Side-chain changes in a nanobody modelled against ATP synthase subunit delta

The surface covered by the binder consists of several strands, their adjoining loops and the edge of a helix. It belongs to ATP synthase subunit delta from a marine sediment metagenome, represented here by what may be a single domain. The binder is a 116-residue nanobody. All structures and outcomes described here are computed, and none is measured.

Target sequence: MEKQKIIEDVFDKALEIILKLNVKEYHNFIKKLILDNIEIGDETIFIGSSDQRKISESFIEDINKELKSKGEKGVLKLSVSYLPIKGGVVIGYGKIRKNISLELLLKNVREESEMQISKDLFN

Starting nanobody: EVQLQASGGGLVQAGGSLRLSCAASRSLSDFDALGWYRQAPGKQRELVASIVRGFGPSYPDSVKGRFAISRDNAENTVYLQMNSLKPEDTAVYYCNTMLDFGRDFWGQGTQVTVSS

The predicted pose of the binder on its target:
């Protein structure tokens, strides 16, 4: 109980910090999420409606230029459909999507941290 | 292969309500996303509501709390309920669907005019 509350407090704080990033810092964060998780270079990028003013087609085009400079297919596109997520992205390709929303990223890190702490305590 | 027919536009006084309908030529369950967009003269098209598969509805701040997207799978119809209408909501409204997380299909627009 107390251990779980401490872990939850840390991740709630991390979420607050990410949501308070200025536009440049948030762009760097989103760019890293995209670059680390695309495979082909023609995927569709979905963002949250709260990010509509922060993330534009020109931001995606800058990423496309970087992909092309590395010899990759740089034809990512920003979806016209928005998601009810607080941050991060979802990447679509054909019938497949990869959910890299901020909420899911933090949930997965929390679960991995809780499992490792449990193993350390009981082994 | 996807045909969309939007209807329900018209003239309404500020503070009033309208409900737009968009009939699709195939099952709504085939689509990865459904949405409503609007474009006022001289302005860029903007989102007013969307549903992406696996997520709930999404709205921009400008209409959140006033507009509601819904669907009737039996009728293959997407709806936009617009309440507390303002003159700034005057635009042509379009419905959209998406296949394969990237193939968009657009309907013909329906004019909504909100008088002050």
């Amino acid at each position: 109980m107390e251990k779980q509350k401490i872990i939850e407090d840390v991740f709630d704080k991390a979420l607050e910090i990410i949501l308070k990033l200025n536009v440049k810092e948030y762009h760097n964060f989103i760019k890293k999420l995209i670059l680390d998780n695309i495979e082909i270079g023609d995927e569709t990028i979905f963002i949250g409606s709260s990010d509509q003013r922060k993330i534009s087609e020109s931001f995606i085009e800058d990423i496309n230029k970087e992909l092309k400079s590395k010899g990759e297919k740089g034809v990512l596109k920003l979806s016209v459909s928005y998601l009810p997520i607080k941050g991060g992205v979802v990447i679509g390709y054909g019938k497949i999507r990869k959910n890299i929303s901020l909420e899911l990223l933090l949930k997965n890190v929390r679960e991995e941290s809780e499992m490792q702490i449990s193993k350390d305590l009981f082994n | 292969e996807v045909q969309l027919q939007a209807s329900g536009g018209g003239l309404v006084q500020a503070g009033g309500s309208l409900r737009l309908s968009c009939a699709a030529s195939r099952s709504l369950s085939d689509f990865d996303a459904l949405g409503w967009y609007r474009q006022a003269p001289g302005k860029q098209r903007e989102l007013v509501a969307s549903i992406v598969r696996g997520f709930g509805p999404s709205y921009p701040d400008s209409v959140k709390g006033r507009f509601a997207i819904s669907r009737d799978n039996a009728e293959n119809t997407v709806y936009l309920q617009m309440n507390s209408l303002k003159p700034e909501d005057t635009a042509v409204y379009y419905c959209n669907t998406m296949l394969d997380f990237g193939r968009d299909f657009w309907g013909q627009g329906t004019q909504v005019t909100v008088s002050s």

Both chains are numbered sequentially, without an antibody numbering scheme. Initially, the binder's framework lies against target Val80 and Tyr82, CDR2 covers Leu83 and Pro84, and CDR3 reaches Thr44 and Phe46. Each mutant is built on the working design, the best so far, and compared with it.

Where M98Q+G102R is made in CDR3, predicted affinity climbs. Gln98 exchanges methionine's packing on target Phe46 for a hydrogen bond to Ser79. Arg102 keeps glycine's backbone bond to target Lys77, packs against that lysine, and adds hydrogen bonds to Thr44 and the backbones of Asp42, Glu43 and Val75. A long side chain with several donors plausibly suits these loops, although either change could account for the gain. Both enter the working design.

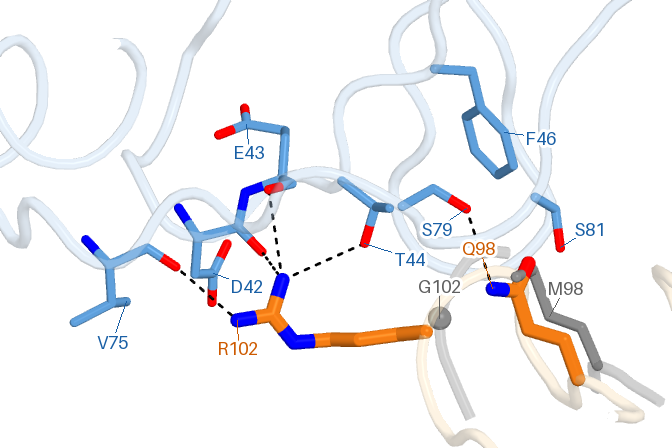
M98Q and G102R near target Asp42, Glu43, Val75 and Ser79, with old side chains gray, new ones orange and target residues blue. Dashes in these pictures mark polar contacts in a single prediction; a bond that most other predictions lack is treated as absent in the text.

The F55L+Y59F mutant is expected to bind far less strongly. In CDR2, Phe55 packs on target Leu83 and Pro84, and Tyr59 bonds through its backbone to Ser49. The mutant has no reliable placement on the target. Since phenylalanine retains the backbone at 59, losing the ring at 55 is the likelier cause.

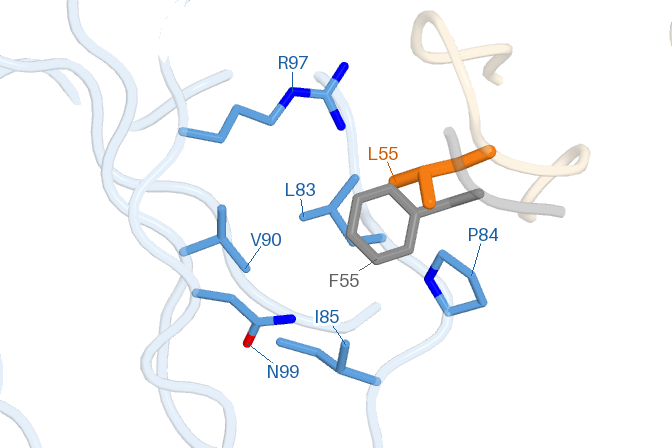
F55L beside target Leu83, Pro84 and Val90.

Model output for V52H+P57M indicates severely impaired binding. Binder Val52 nestles against target Phe46, Ser81 and Leu83, whereas Pro57 only grazes Pro84. No convincing complex emerges, perhaps because histidine is too large and polar for this site, or because CDR2 needs proline's rigidity.

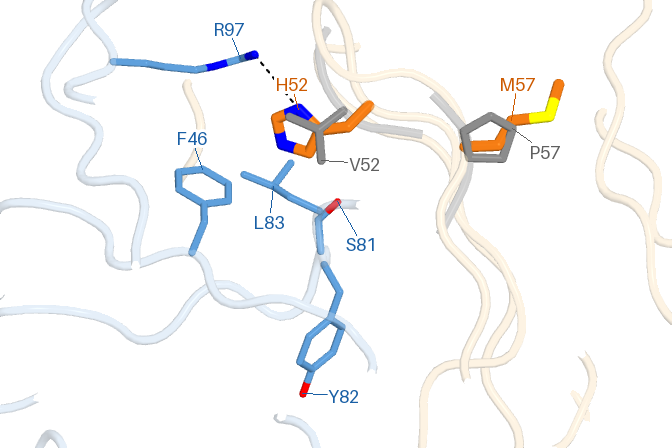
V52H and P57M with target Phe46, Ser81 and Leu83.

On this prediction, Y59I would make binding essentially no different. The backbone bond to target Ser49 fades to a light contact, while binder Ser58 gains packing on Tyr82. Tyrosine thus appears dispensable here, but the change is not retained.

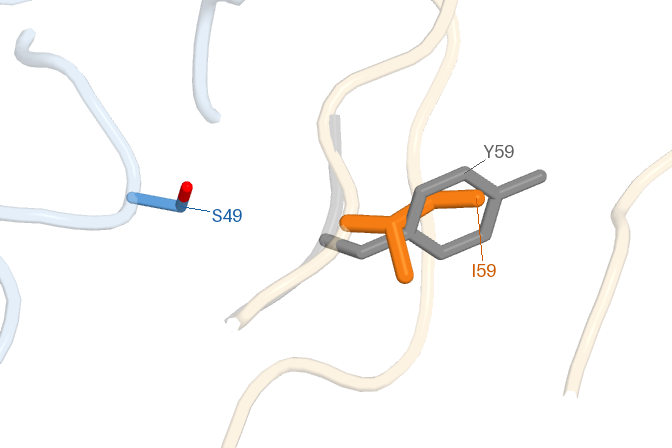
Y59I next to target Ser49.

Against the working design, S50V+G54M is predicted to leave a much poorer binder. Ser50 in CDR2 hydrogen-bonds to the backbone of target Tyr82, and Gly54 skirts Arg97. Valine has no hydroxyl to offer, and methionine may crowd the loop; either could explain why the mutant cannot be placed with confidence.

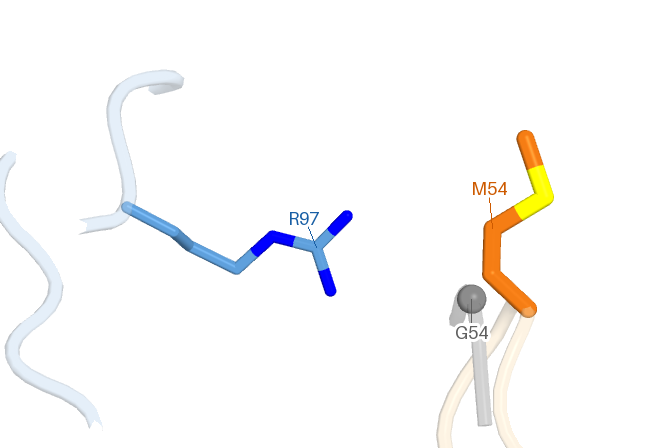
G54M near target Arg97, with the mutant laid onto the earlier design's pose.

F55Y+Y59I+F101I is expected to give a far poorer binder than the working design. Before the changes, Phe55 covers target Leu83 and Pro84, while Phe101 in CDR3 packs on Phe46 and Arg97 and bonds through its backbone to Thr44. Afterwards no dependable pose remains. Y59I is neutral alone, so suspicion falls on the added hydroxyl at 55 or the lost ring at 101.

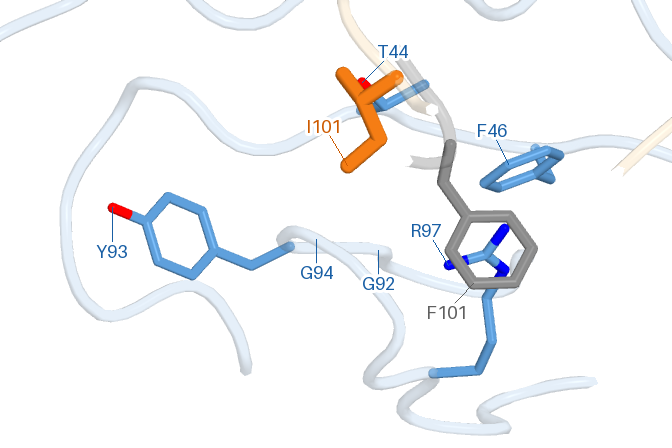
F101I among target Thr44, Phe46, Gly92 and Arg97.

With A33K+P57V+R102Y, modelled affinity falls steeply. Binder Ala33, in CDR1, and Pro57 make only glancing contacts, with target Ser81 and Pro84 respectively. Tyrosine is unlikely to reproduce the many hydrogen bonds of Arg102, but with three changes and no trustworthy pose the cause stays uncertain.

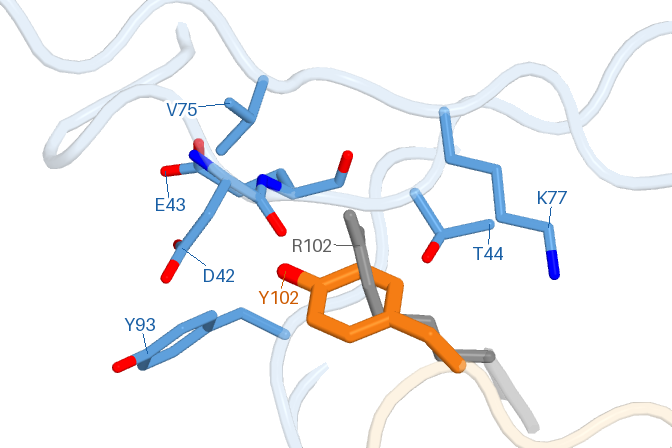
R102Y near target Asp42, Glu43, Val75 and Lys77, with the mutant laid onto the earlier design's pose.

The L34S+Y59I+F101I mutant is predicted to bind more strongly. Position 34 in CDR1 has no steady target contact before or after, and Ile59 again merely brushes target Ser49. Ile101 preserves phenylalanine's contacts and adds packing on target Thr44 and Gly92, suggesting that a branched side chain fits these strands well, though its contribution is not isolated. The result also casts suspicion on Tyr55 in F55Y+Y59I+F101I. All three changes are carried forward.

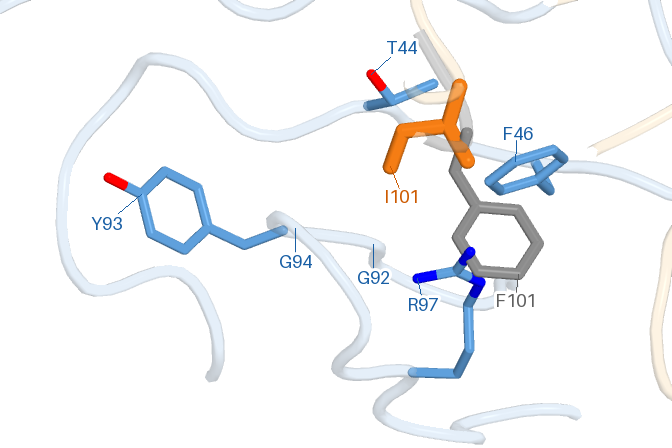
F101I with target Thr44, Phe46, Gly92 and Arg97.

For R102S, the model returns greatly impaired binding. Serine retains only a faint contact with target Lys77 and none of arginine's hydrogen bonds, and binder Asp104 loses its salt bridge to that lysine. Serine seems too short to span the loops.

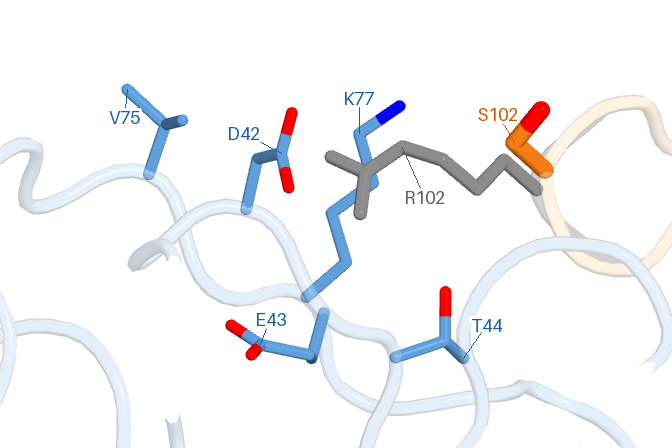
R102S facing target Asp42, Glu43, Thr44, Val75 and Lys77.

P57V+I59T would, on this prediction, make binding weaker. Old and new residues alike hardly meet target Pro84 and Ser49, so direct contacts explain little. Binder Val52 loses its packing on target Phe46 and Ser81, and Phe55 shifts from Pro84 toward Val90 and Arg97, which may reflect a reshaped CDR2.

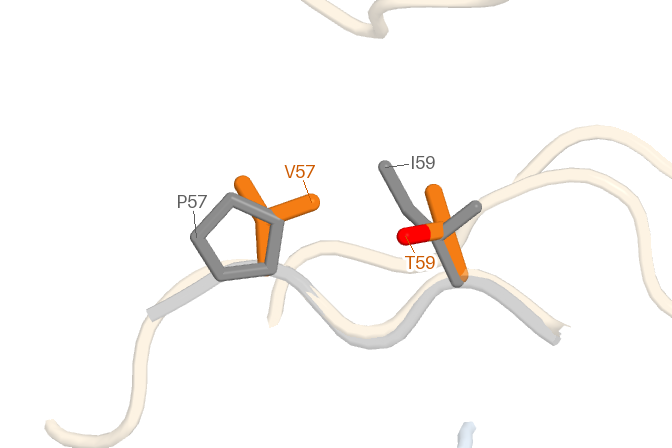
P57V and I59T, with no target residue close enough to be drawn.

Q98N+R103Y is predicted to leave the binder much poorer than the working design. In CDR3, Gln98 bonds to target Ser79, while Arg103 is only marginally in contact with Lys77. The mutant finds no credible pose. Asparagine may be one carbon too short, although the tyrosine could also be responsible.

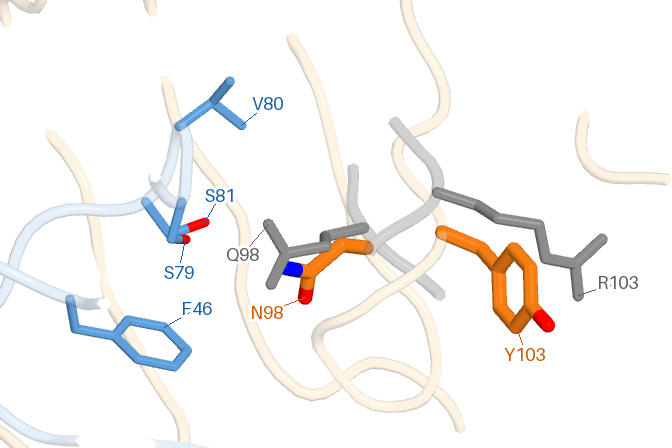
Q98N and R103Y with target Phe46, Ser79, Val80 and Ser81.

With N96I, the binder is expected to be better than the working design. Asn96 in CDR3 scarcely reaches target Val80 and Ser81, whereas isoleucine packs on Val80, as binder Asp104 now does too. Matching a hydrophobic partner plausibly outweighs the accompanying losses, including the bond from binder Arg102 to target Thr44. Ile96 joins the working design.

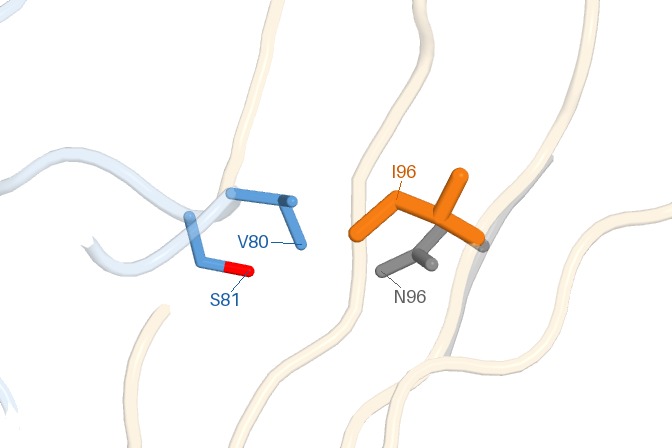
N96I beside target Val80 and Ser81.

Where Q98M is made, predicted affinity drops sharply. Methionine cannot replace glutamine's hydrogen bond to target Ser79, and the pose becomes unreliable. Because the starting nanobody accommodates Met98 against target Phe46, the need for glutamine may depend on the other changes since adopted.

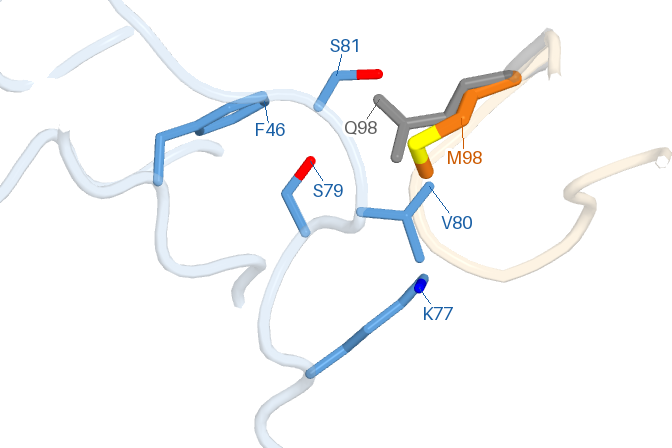
Q98M near target Phe46 and Ser79, with the mutant laid onto the earlier design's pose.

The R102N mutant is computed to bind much less strongly. Asparagine bonds to target Thr44 but gives up the backbones of Asp42, Glu43 and Val75 and the packing on Lys77. Binder Ile101 and Gln98 also lose their bonds to Thr44 and Ser79. As with serine, polarity appears insufficient without arginine's reach and charge.

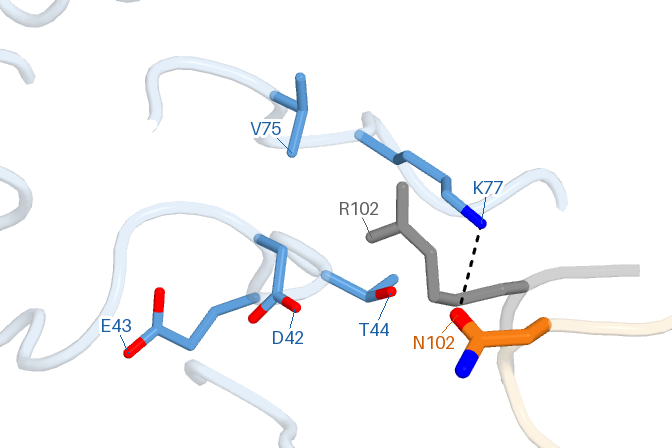
R102N with target Asp42, Glu43, Thr44, Val75 and Lys77.

The model's output for I59F+D104T is heavily impaired binding. Phe59 restores the backbone bond to target Ser49. Thr104 still packs on Val80 but lacks aspartate's salt bridge to Lys77, and binder Gln98 and Ile101 again lose their bonds to Ser79 and Thr44. Since an aromatic residue at 59 is tolerated earlier, the missing charge is the more plausible cause.

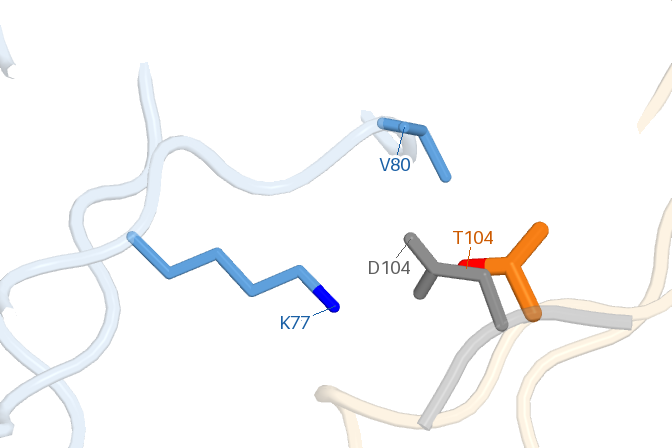
D104T beside target Lys77 and Val80.

On this prediction, F55S would make binding far weaker. Phe55 packs on target Leu83, and with serine no well-defined complex forms. A small polar side chain presumably leaves that hydrophobic surface uncovered.

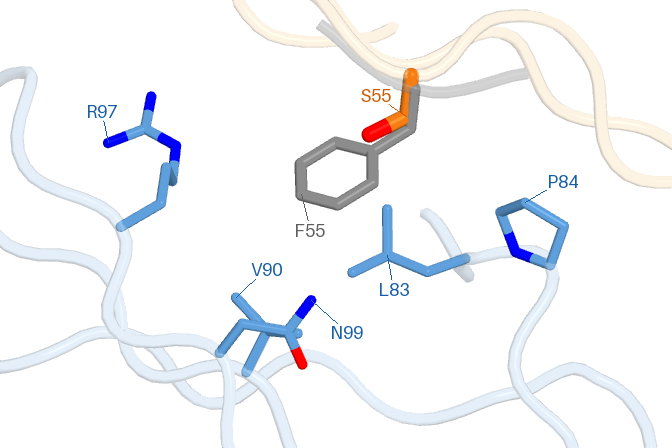
F55S near target Leu83, Pro84 and Val90, with the mutant laid onto the earlier design's pose.

The best design overall is therefore L34S+Y59I+N96I+M98Q+F101I+G102R, which has a confidently modelled interface and is predicted to bind far better than the starting nanobody.

Final nanobody: EVQLQASGGGLVQAGGSLRLSCAASRSLSDFDASGWYRQAPGKQRELVASIVRGFGPSIPDSVKGRFAISRDNAENTVYLQMNSLKPEDTAVYYCITQLDIRRDFWGQGTQVTVSS

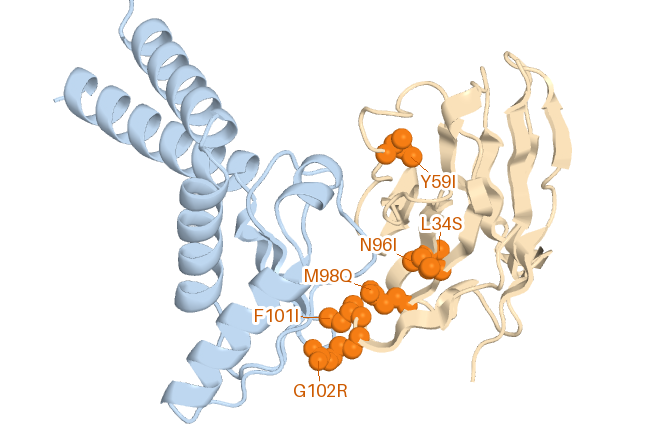
The final complex, with the target pale blue, the binder pale orange and side chains that differ from the start as orange spheres.

The predictions favor a CDR3 that combines far-reaching polar groups with compact hydrophobic packing. Binder position 102 calls for arginine to engage the backbones of target Asp42, Glu43 and Val75, position 98 for glutamine at Ser79, and position 104 probably for an acid opposite Lys77. Isoleucine suits position 96 against target Val80 and fits position 101 over Thr44, Phe46, Gly92 and Arg97.

In CDR2, the models favor Phe55 on target Leu83; every mutant replacing it fares much worse. Binder Ser50, Val52 and Pro57 are best kept, although each is changed only in combination, while position 59 accepts tyrosine or isoleucine. Framework Tyr37 and Leu47 continue to cover target Val80 and Tyr82. The changes to avoid are those that shorten Arg102, remove the amide at 98 or the charge at 104, or replace the phenylalanine at 55.